Side-chain swaps in a minibinder against CdiI

The target is CdiI, a ribonuclease toxin immunity protein from an unclassified Stenotrophomonas.

Target sequence: MYIQNKYLFEERPDTSNPAWIVKRYFDEVYDSGHFVHVVSLLAKRWGYTTDDVACHFPDHDSFFEEDRFEGVQFIVALPLPQPDEVVVSDAEFVAWLQESCRRYLLKHPSDEAEISEALGQLATWFIPER

The site includes an aromatic loop segment at W46 and Y48, strand residues such as V53, A54, H56 and I75, and a nonpolar loop from A77 to L80. The target also presents acidic side chains at D51, D52, E66, D67, D84 and E85.

The binder has 64 residues and meets this site with two helices.

Starting design: GEEERQKLAEKLWKQIKEEFAEIAKEKFEKLPKDENEILGKAKVAKGLFREMRKELRERLKEAQ

The two are predicted to dock like this:
């Protein structure tokens, strides 16, 4: 039987570290086959949700108080093990997105131009420290 | 144990996804096909994901 590696980060998460949720998110996005498209959405701060994982951005105009947070929220649908969500800073989010893209390009080097264009959307809102 | 609850959660999540599939299809089909379509899809997906997770958690409580 032929099995392809469908992970950018890890097949077996270290659930003792909340970062596993972020890694699982990007691994699920990679497995979906829509990675480049999703990068373009995330870089514009448009959330993207699969059947099993989600990345949510705050919406301070929302009726729902759970939308009024600071940073970027990553969620897994299955609540076991706990925790099943983590909120990271905008800077941490950008770093995770860039690392995900770096790993993606190791496997798909011909997509470099599309990834670069998608990541270029970060400049519309993200101001690096210094 | 914990492995059995994880497998139950996986089973229930699959069932919930199937139960919500027609509602999801209808909500996505109602979205305007204009420059705001992608944002609209993101908002619908966010709401559905939250509703489905709430249902999963409730069913897991009922199964204790």
């Amino acid at each position: 039987m032929y099995i392809q590696n469908k992970y950018l980060f890890e097949e077996r998460p270290d659930t003792s570290n909340p970062a596993w949720i972020v890694k699982r998110y990007f691994d699920e996005v990679y497995d979906s086959g829509h990675f480049v498209h999703v990068v373009s959405l995330l870089a514009k701060r448009w959330g993207y949700t699969t059947d099993d994982v989600a990345c949510h951005f705050p919406d301070h105009d929302s009726f729902f108080e759970e939308d009024r947070f600071e940073g970027v929220q990553f969620i897994v649908a299955l609540p076991l093990p706990q925790p099943d969500e983590v909120v990271v800073s905008d800077a941490e989010f950008v770093a995770w997105l860039q690392e995900s893209c770096r790993r993606y390009l190791l496997k798909h080097p011909s997509d470099e131009a599309e990834i670069s264009e998608a990541l270029g959307q970060l400049a519309t809102w993200f101001i690096p420290e210094r | 144990g914990e492995e059995e609850r994880q497998k139950l959660a996986e089973k229930l999540w699959k069932q919930i996804k199937e139960e919500f599939a027609e509602i999801a299809k209808e909500k996505f089909e109602k979205l305007p096909k204009d420059e705001n379509e992608i944002l609209g899809k993101a908002k619908v997906a966010k709401g559905l994901f939250r509703e489905m997770r709430k249902e999963l958690r409730e069913r897991l409580k009922e199964a204790q």

Every structure and binding effect described here is computed, and none is measured. Each trial makes one or more swaps in the template, meaning the best design so far.

Trial 1. With W13L installed, the design is predicted to be a superior binder. On helix 1, tryptophan hydrogen-bonds to target D52 and the backbone of D51, and rests against target A77 and L78. Leucine keeps only the nonpolar contacts. Elsewhere, binder F49 gains contact with target D51, while binder K46 loses a hydrogen bond to the backbone of target F57. The smaller side chain may let its neighbours settle better. L13 enters the template.

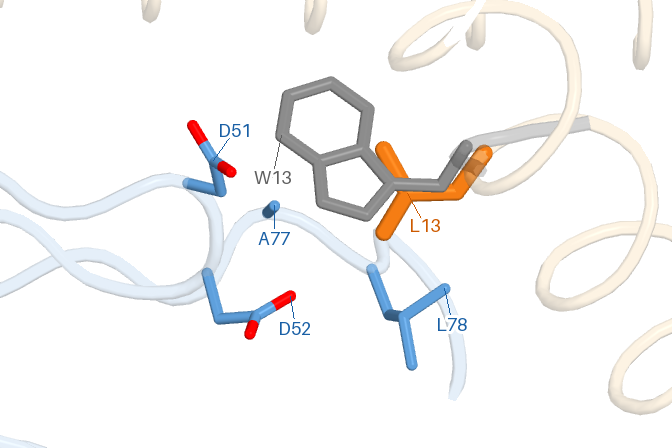
W13L beside target D51, D52, A77 and L78, with the old side chain gray, the new one orange and target residues blue. Each close-up shows one of several predicted models, with close polar atoms joined by dashes; only those that persist from model to model count as bonds in the text.

Trial 2. If we introduce I38T and A42Q, we can expect tighter binding. On helix 2, threonine keeps the contact with target W46 and adds L41. Alanine only grazes target G47, whereas glutamine lies against target Y48 and hydrogen-bonds to the backbone of T49. Reaching that backbone plausibly helps, though the swaps cannot be credited separately. Both carry forward.

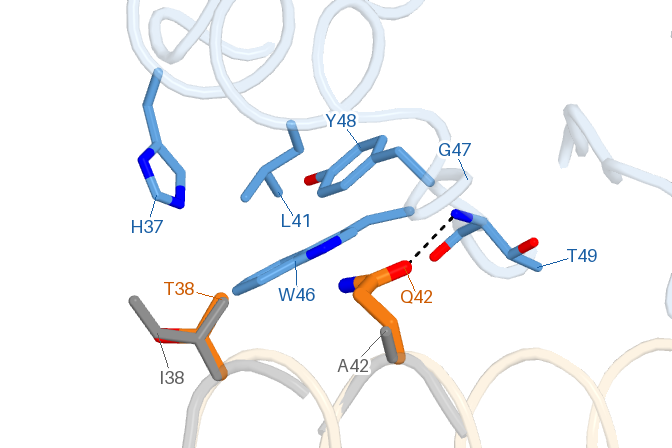
I38T and A42Q with target L41, W46, G47, Y48 and T49.

Trial 3. Our model suggests that combining L39I, F49M and R57Y greatly hinders recognition of the target. Isoleucine still touches target W46, but methionine loses the phenylalanine ring's contacts with target A54 and I75. Tyrosine trades a salt bridge to target D84 for hydrogen bonds to Q82 and D84. Poorer packing and the lost charge pair could both contribute, and the template stands.

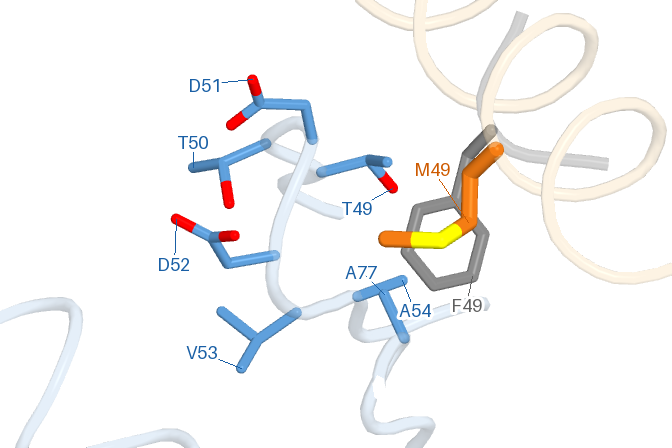
F49M with target T49, D51, D52, V53, A54 and A77.

Trial 4. Per the model, binding after Q42N moves sharply downward from the template. Asparagine carries the same amide as glutamine on a chain one carbon shorter, so it may fall short of target Y48 and the T49 backbone. No reliable bound arrangement emerges, so this explanation cannot be checked against new contacts. Q42 stays in the template.

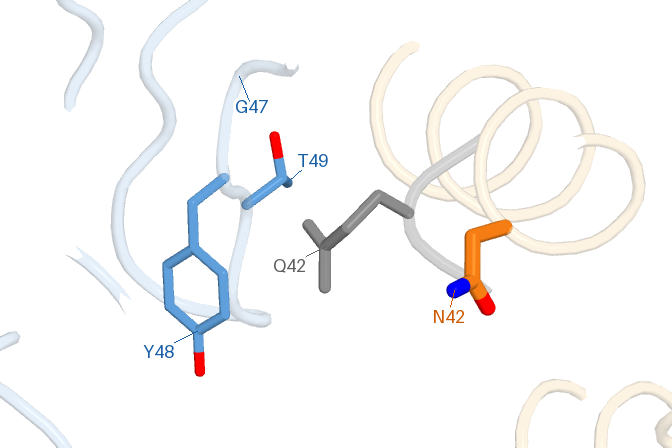
Q42N laid onto the template's pose, near target G47, Y48 and T49.

Trial 5. The predicted affinity conferred by A45S, R53Y and R57D trails far behind the template's. In the template, A45 touches target T49, and both arginines pair with target D84. The variant cannot be placed with confidence, but removing positive charges and adding a carboxylate near an acidic patch is a likely cost. None of these swaps is kept.

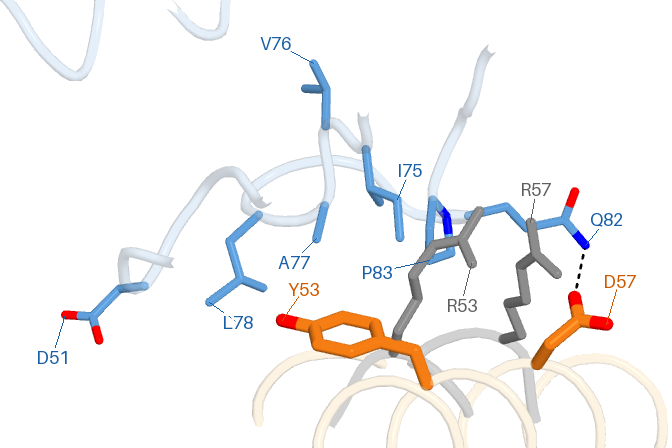
R53Y and R57D with target I75, A77, L78 and Q82.

Trial 6. With A9W, K46R and F49K installed, the design is predicted to be a far inferior binder. Its position on the target is uncertain, leaving only the old contacts as a guide. Lysine puts a charge where phenylalanine covers target V53, A54, I75 and A77, and tryptophan may crowd target L78 and L80, which alanine just brushes. The template is unchanged.

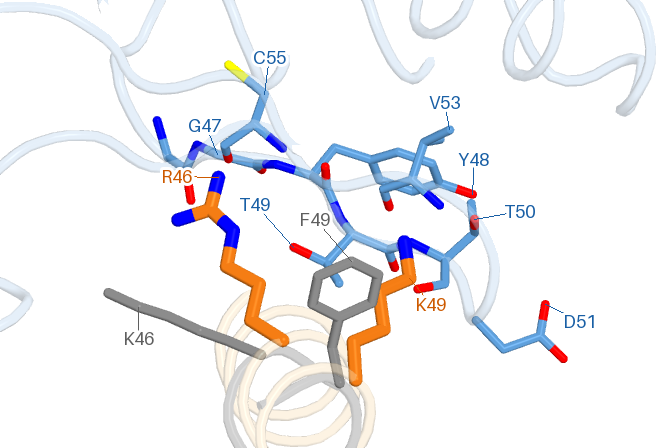
F49K and K46R laid onto the template's pose, near target Y48, T49, D51 and V53.

Trial 7. If we introduce L39Y, R50E and R57K, we can expect roughly steady binding. Tyrosine maintains contact with target W46, and lysine preserves the salt bridge to target D84. Glutamate gives up the bridges to target E66 and D67, while binder R53 gains one to target E85. The bridges from binder R50 therefore seem dispensable, unless the other changes offset their loss. The template stays.

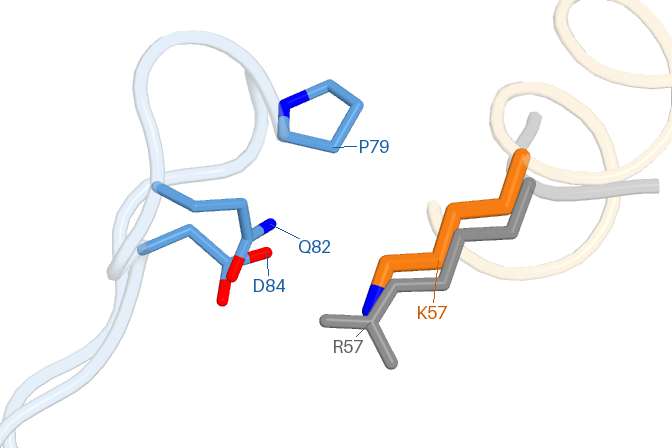
R57K with target P79, Q82 and D84.

Trial 8. Our model suggests that L31V, G40A and M52R together enhance recognition of the target. Arginine rests against target D51 as methionine does, and adds a salt bridge to it. Binder positions 31 and 40 make no lasting target contact, although replacing glycine with alanine may steady helix 2. Either effect could contribute, and all three swaps join the template.

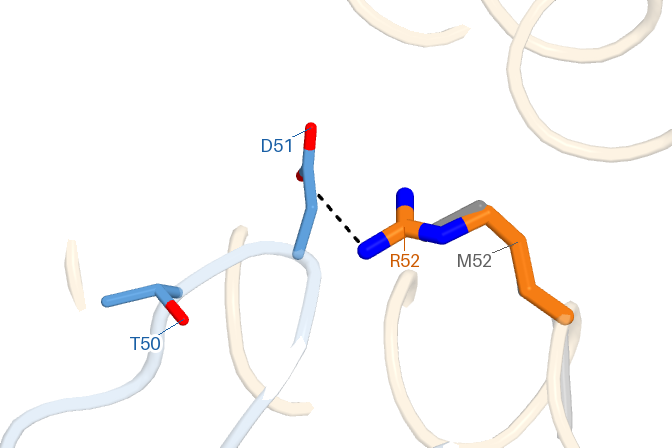
M52R with target T50 and D51.

Trial 9. Per the model, binding after F49R, R50V and R53I moves steeply downward. These swaps replace the central ring with a charged chain and remove the arginines that pair with target E66, D67 and D84. No trustworthy complex results, presumably because both packing and charge matching suffer. The swaps are dropped.

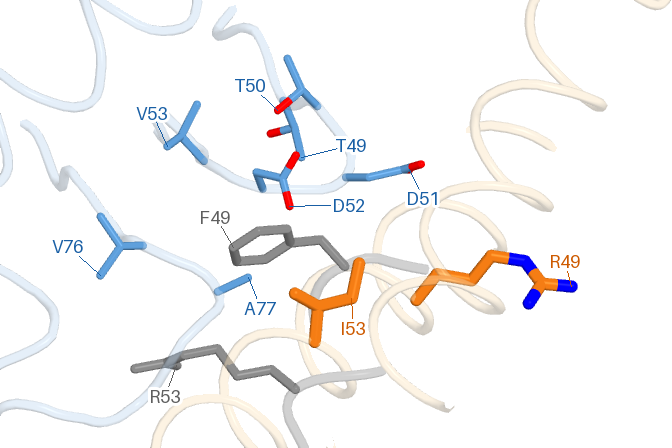
F49R and R53I laid onto the template's pose, near target T49, D51, V53 and A77.

Trial 10. The computed affinity conferred by T38I, Q42H and R50V trails that of the template. Isoleucine retains contact with target L41 and W46. Histidine still meets target Y48, but bonds to the backbone of G47 instead of T49. Valine leaves target E66 and D67 behind, and binder L39 slips off target W46. Since trial 7 tolerates losing binder R50, the shifted hydrogen bond is a reasonable suspect. The template holds.

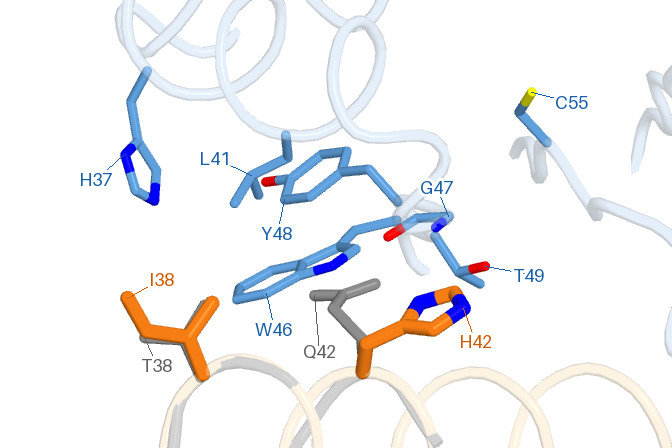
Q42H and T38I with target L41, W46, G47, Y48 and T49.

Trial 11. With Q6K, F49L and R50K installed, the design is expected to prove a much inferior binder. Leucine reaches target T49, A54 and A77 but loses D51, D52, V53 and I75. Binder K6 lacks glutamine's hydrogen bond to the target L80 backbone, and binder K50 pairs with target E66 but no longer D67. The likeliest cost is that leucine covers less surface than a flat ring. Nothing carries forward.

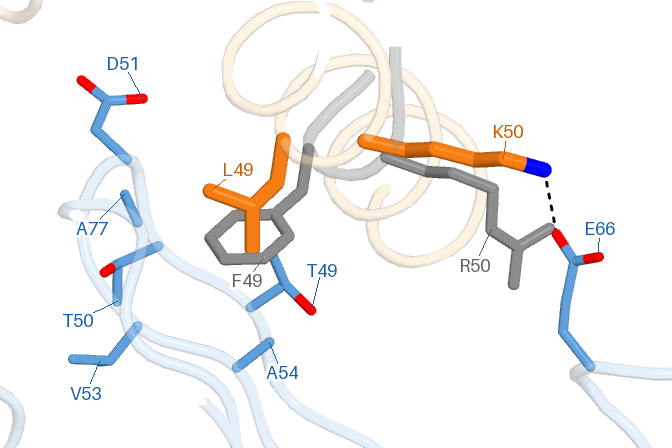
F49L and R50K with target T49, V53, A54, E66 and A77.

Trial 12. If we introduce E55I, E58K and L60F, the prediction is tighter binding. Leucine touches target P79, while the larger phenylalanine spans P79 and L80, a good match for this nonpolar loop. Binder positions 55 and 58 have no consistent target partner, though shedding negative charge may help against an acidic site. The template takes all three swaps.

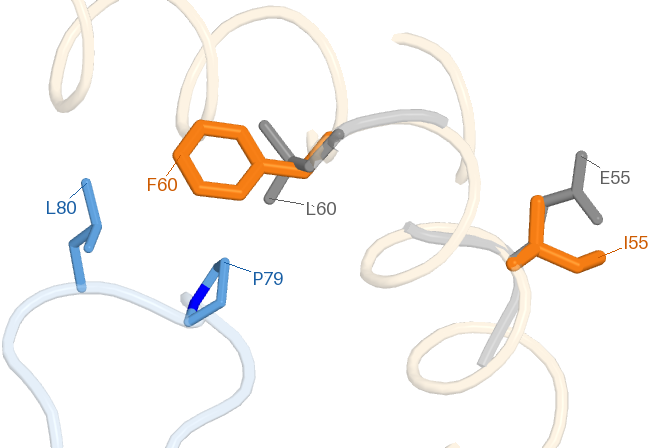
L60F and E55I with target P79 and L80.

Trial 13. Our model suggests that E2V, Q6M and K46H leave recognition of the target about the same. Valine stays clear of the target, and methionine turns a glancing contact with target L80 into a firmer one. Histidine exchanges lysine's salt bridge to target D67 for hydrogen bonds to T49 and H56. Gains and losses may cancel, and the template is retained.

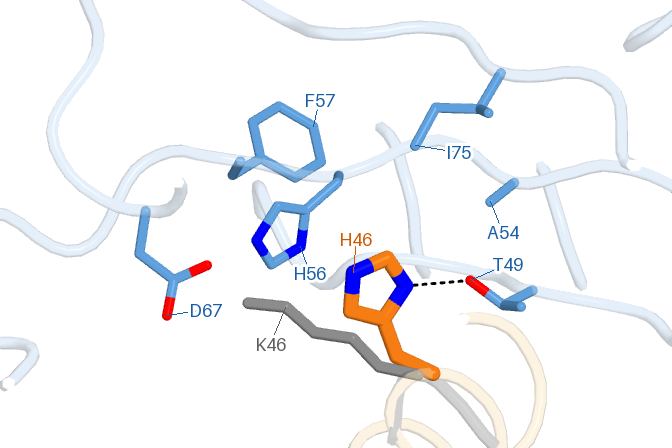
K46H with target T49, H56 and D67.

Trial 14. Per the model, binding after K41I, Q42N and R52K falls far below the template's. Binder position 41 has no steady contact either way, and lysine keeps the salt bridge to target D51, though without arginine's packing. Asparagine loses target Y48 and bonds to the backbone of G47 rather than T49. Since Q42N alone is very damaging in trial 4, it probably explains much of this drop. The swaps are discarded.

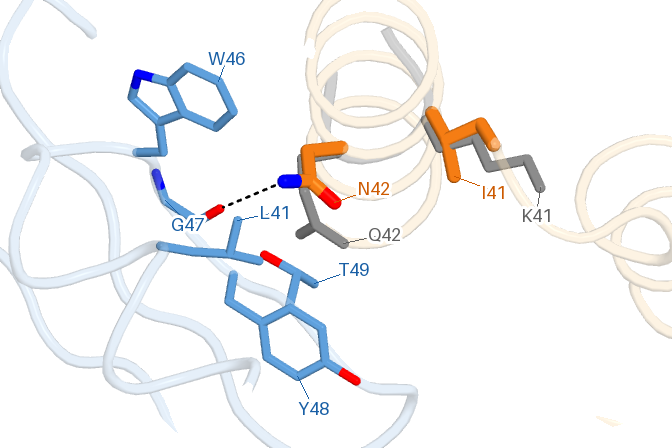
Q42N and K41I with target W46, G47, Y48 and T49.

Trial 15. The predicted affinity conferred by A45Q roughly equals that of the template. Alanine touches target T49, and glutamine adds contact with target T50 and a hydrogen bond to D51. These extra contacts bring no clear benefit, perhaps because immobilizing a flexible polar chain and stripping its water cost as much as they return. The template keeps A45.

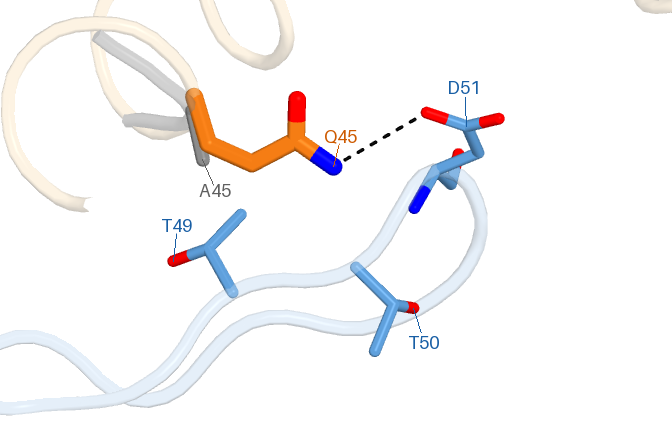
A45Q with target T49, T50 and D51.

Trial 16. With R52H and R57N installed, the design is predicted to be an inferior binder. Histidine loses hold of target D51, and asparagine gives up target D84 and merely skims P79. Both are shorter than arginine and largely or wholly uncharged, so the lost salt bridges are the probable cause. Both arginines remain.

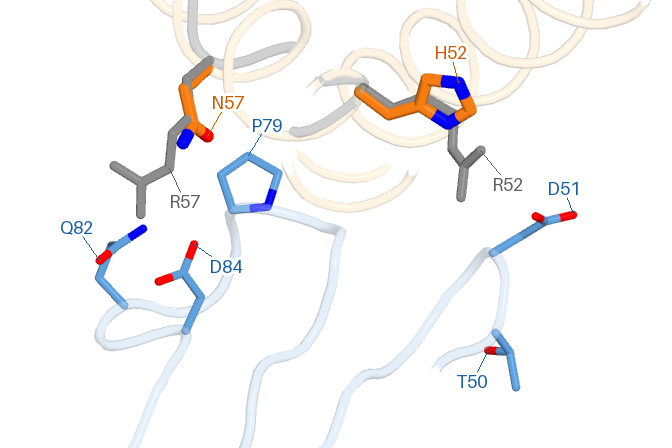
R57N and R52H with target D51, P79 and D84.

The best design overall is the template from trial 12, carrying W13L, L31V, I38T, G40A, A42Q, M52R, E55I, E58K and L60F. It is predicted to bind far better than the starting design, and its interface is modelled with confidence.

Final design: GEEERQKLAEKLLKQIKEEFAEIAKEKFEKVPKDENETLAKQKVAKGLFRERRKILRKRFKEAQ

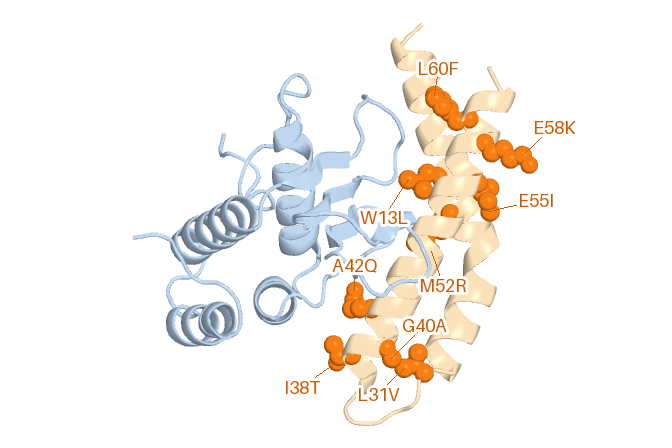
The final complex, with the target pale blue, the binder pale orange and side chains that differ from the start as orange spheres.

The predictions favor a binder anchored by helix 2, with F49 lying across the target's strand residues and Q42 reaching the backbone of target T49. They also favor long, positive side chains at binder positions 52, 53 and 57, facing target D51, D84 and E85. The target's A77 to L80 loop suits nonpolar partners, such as binder L13 and F60. Binder positions 39, 45, 46 and 50 appear more forgiving.

The clearest swap to avoid is Q42N, which is predicted to weaken binding greatly on its own. The predictions also argue against replacing binder F49 with an aliphatic or charged side chain, and against removing the positive charges opposite target D51 and D84, although those warnings rest on swaps made in combination.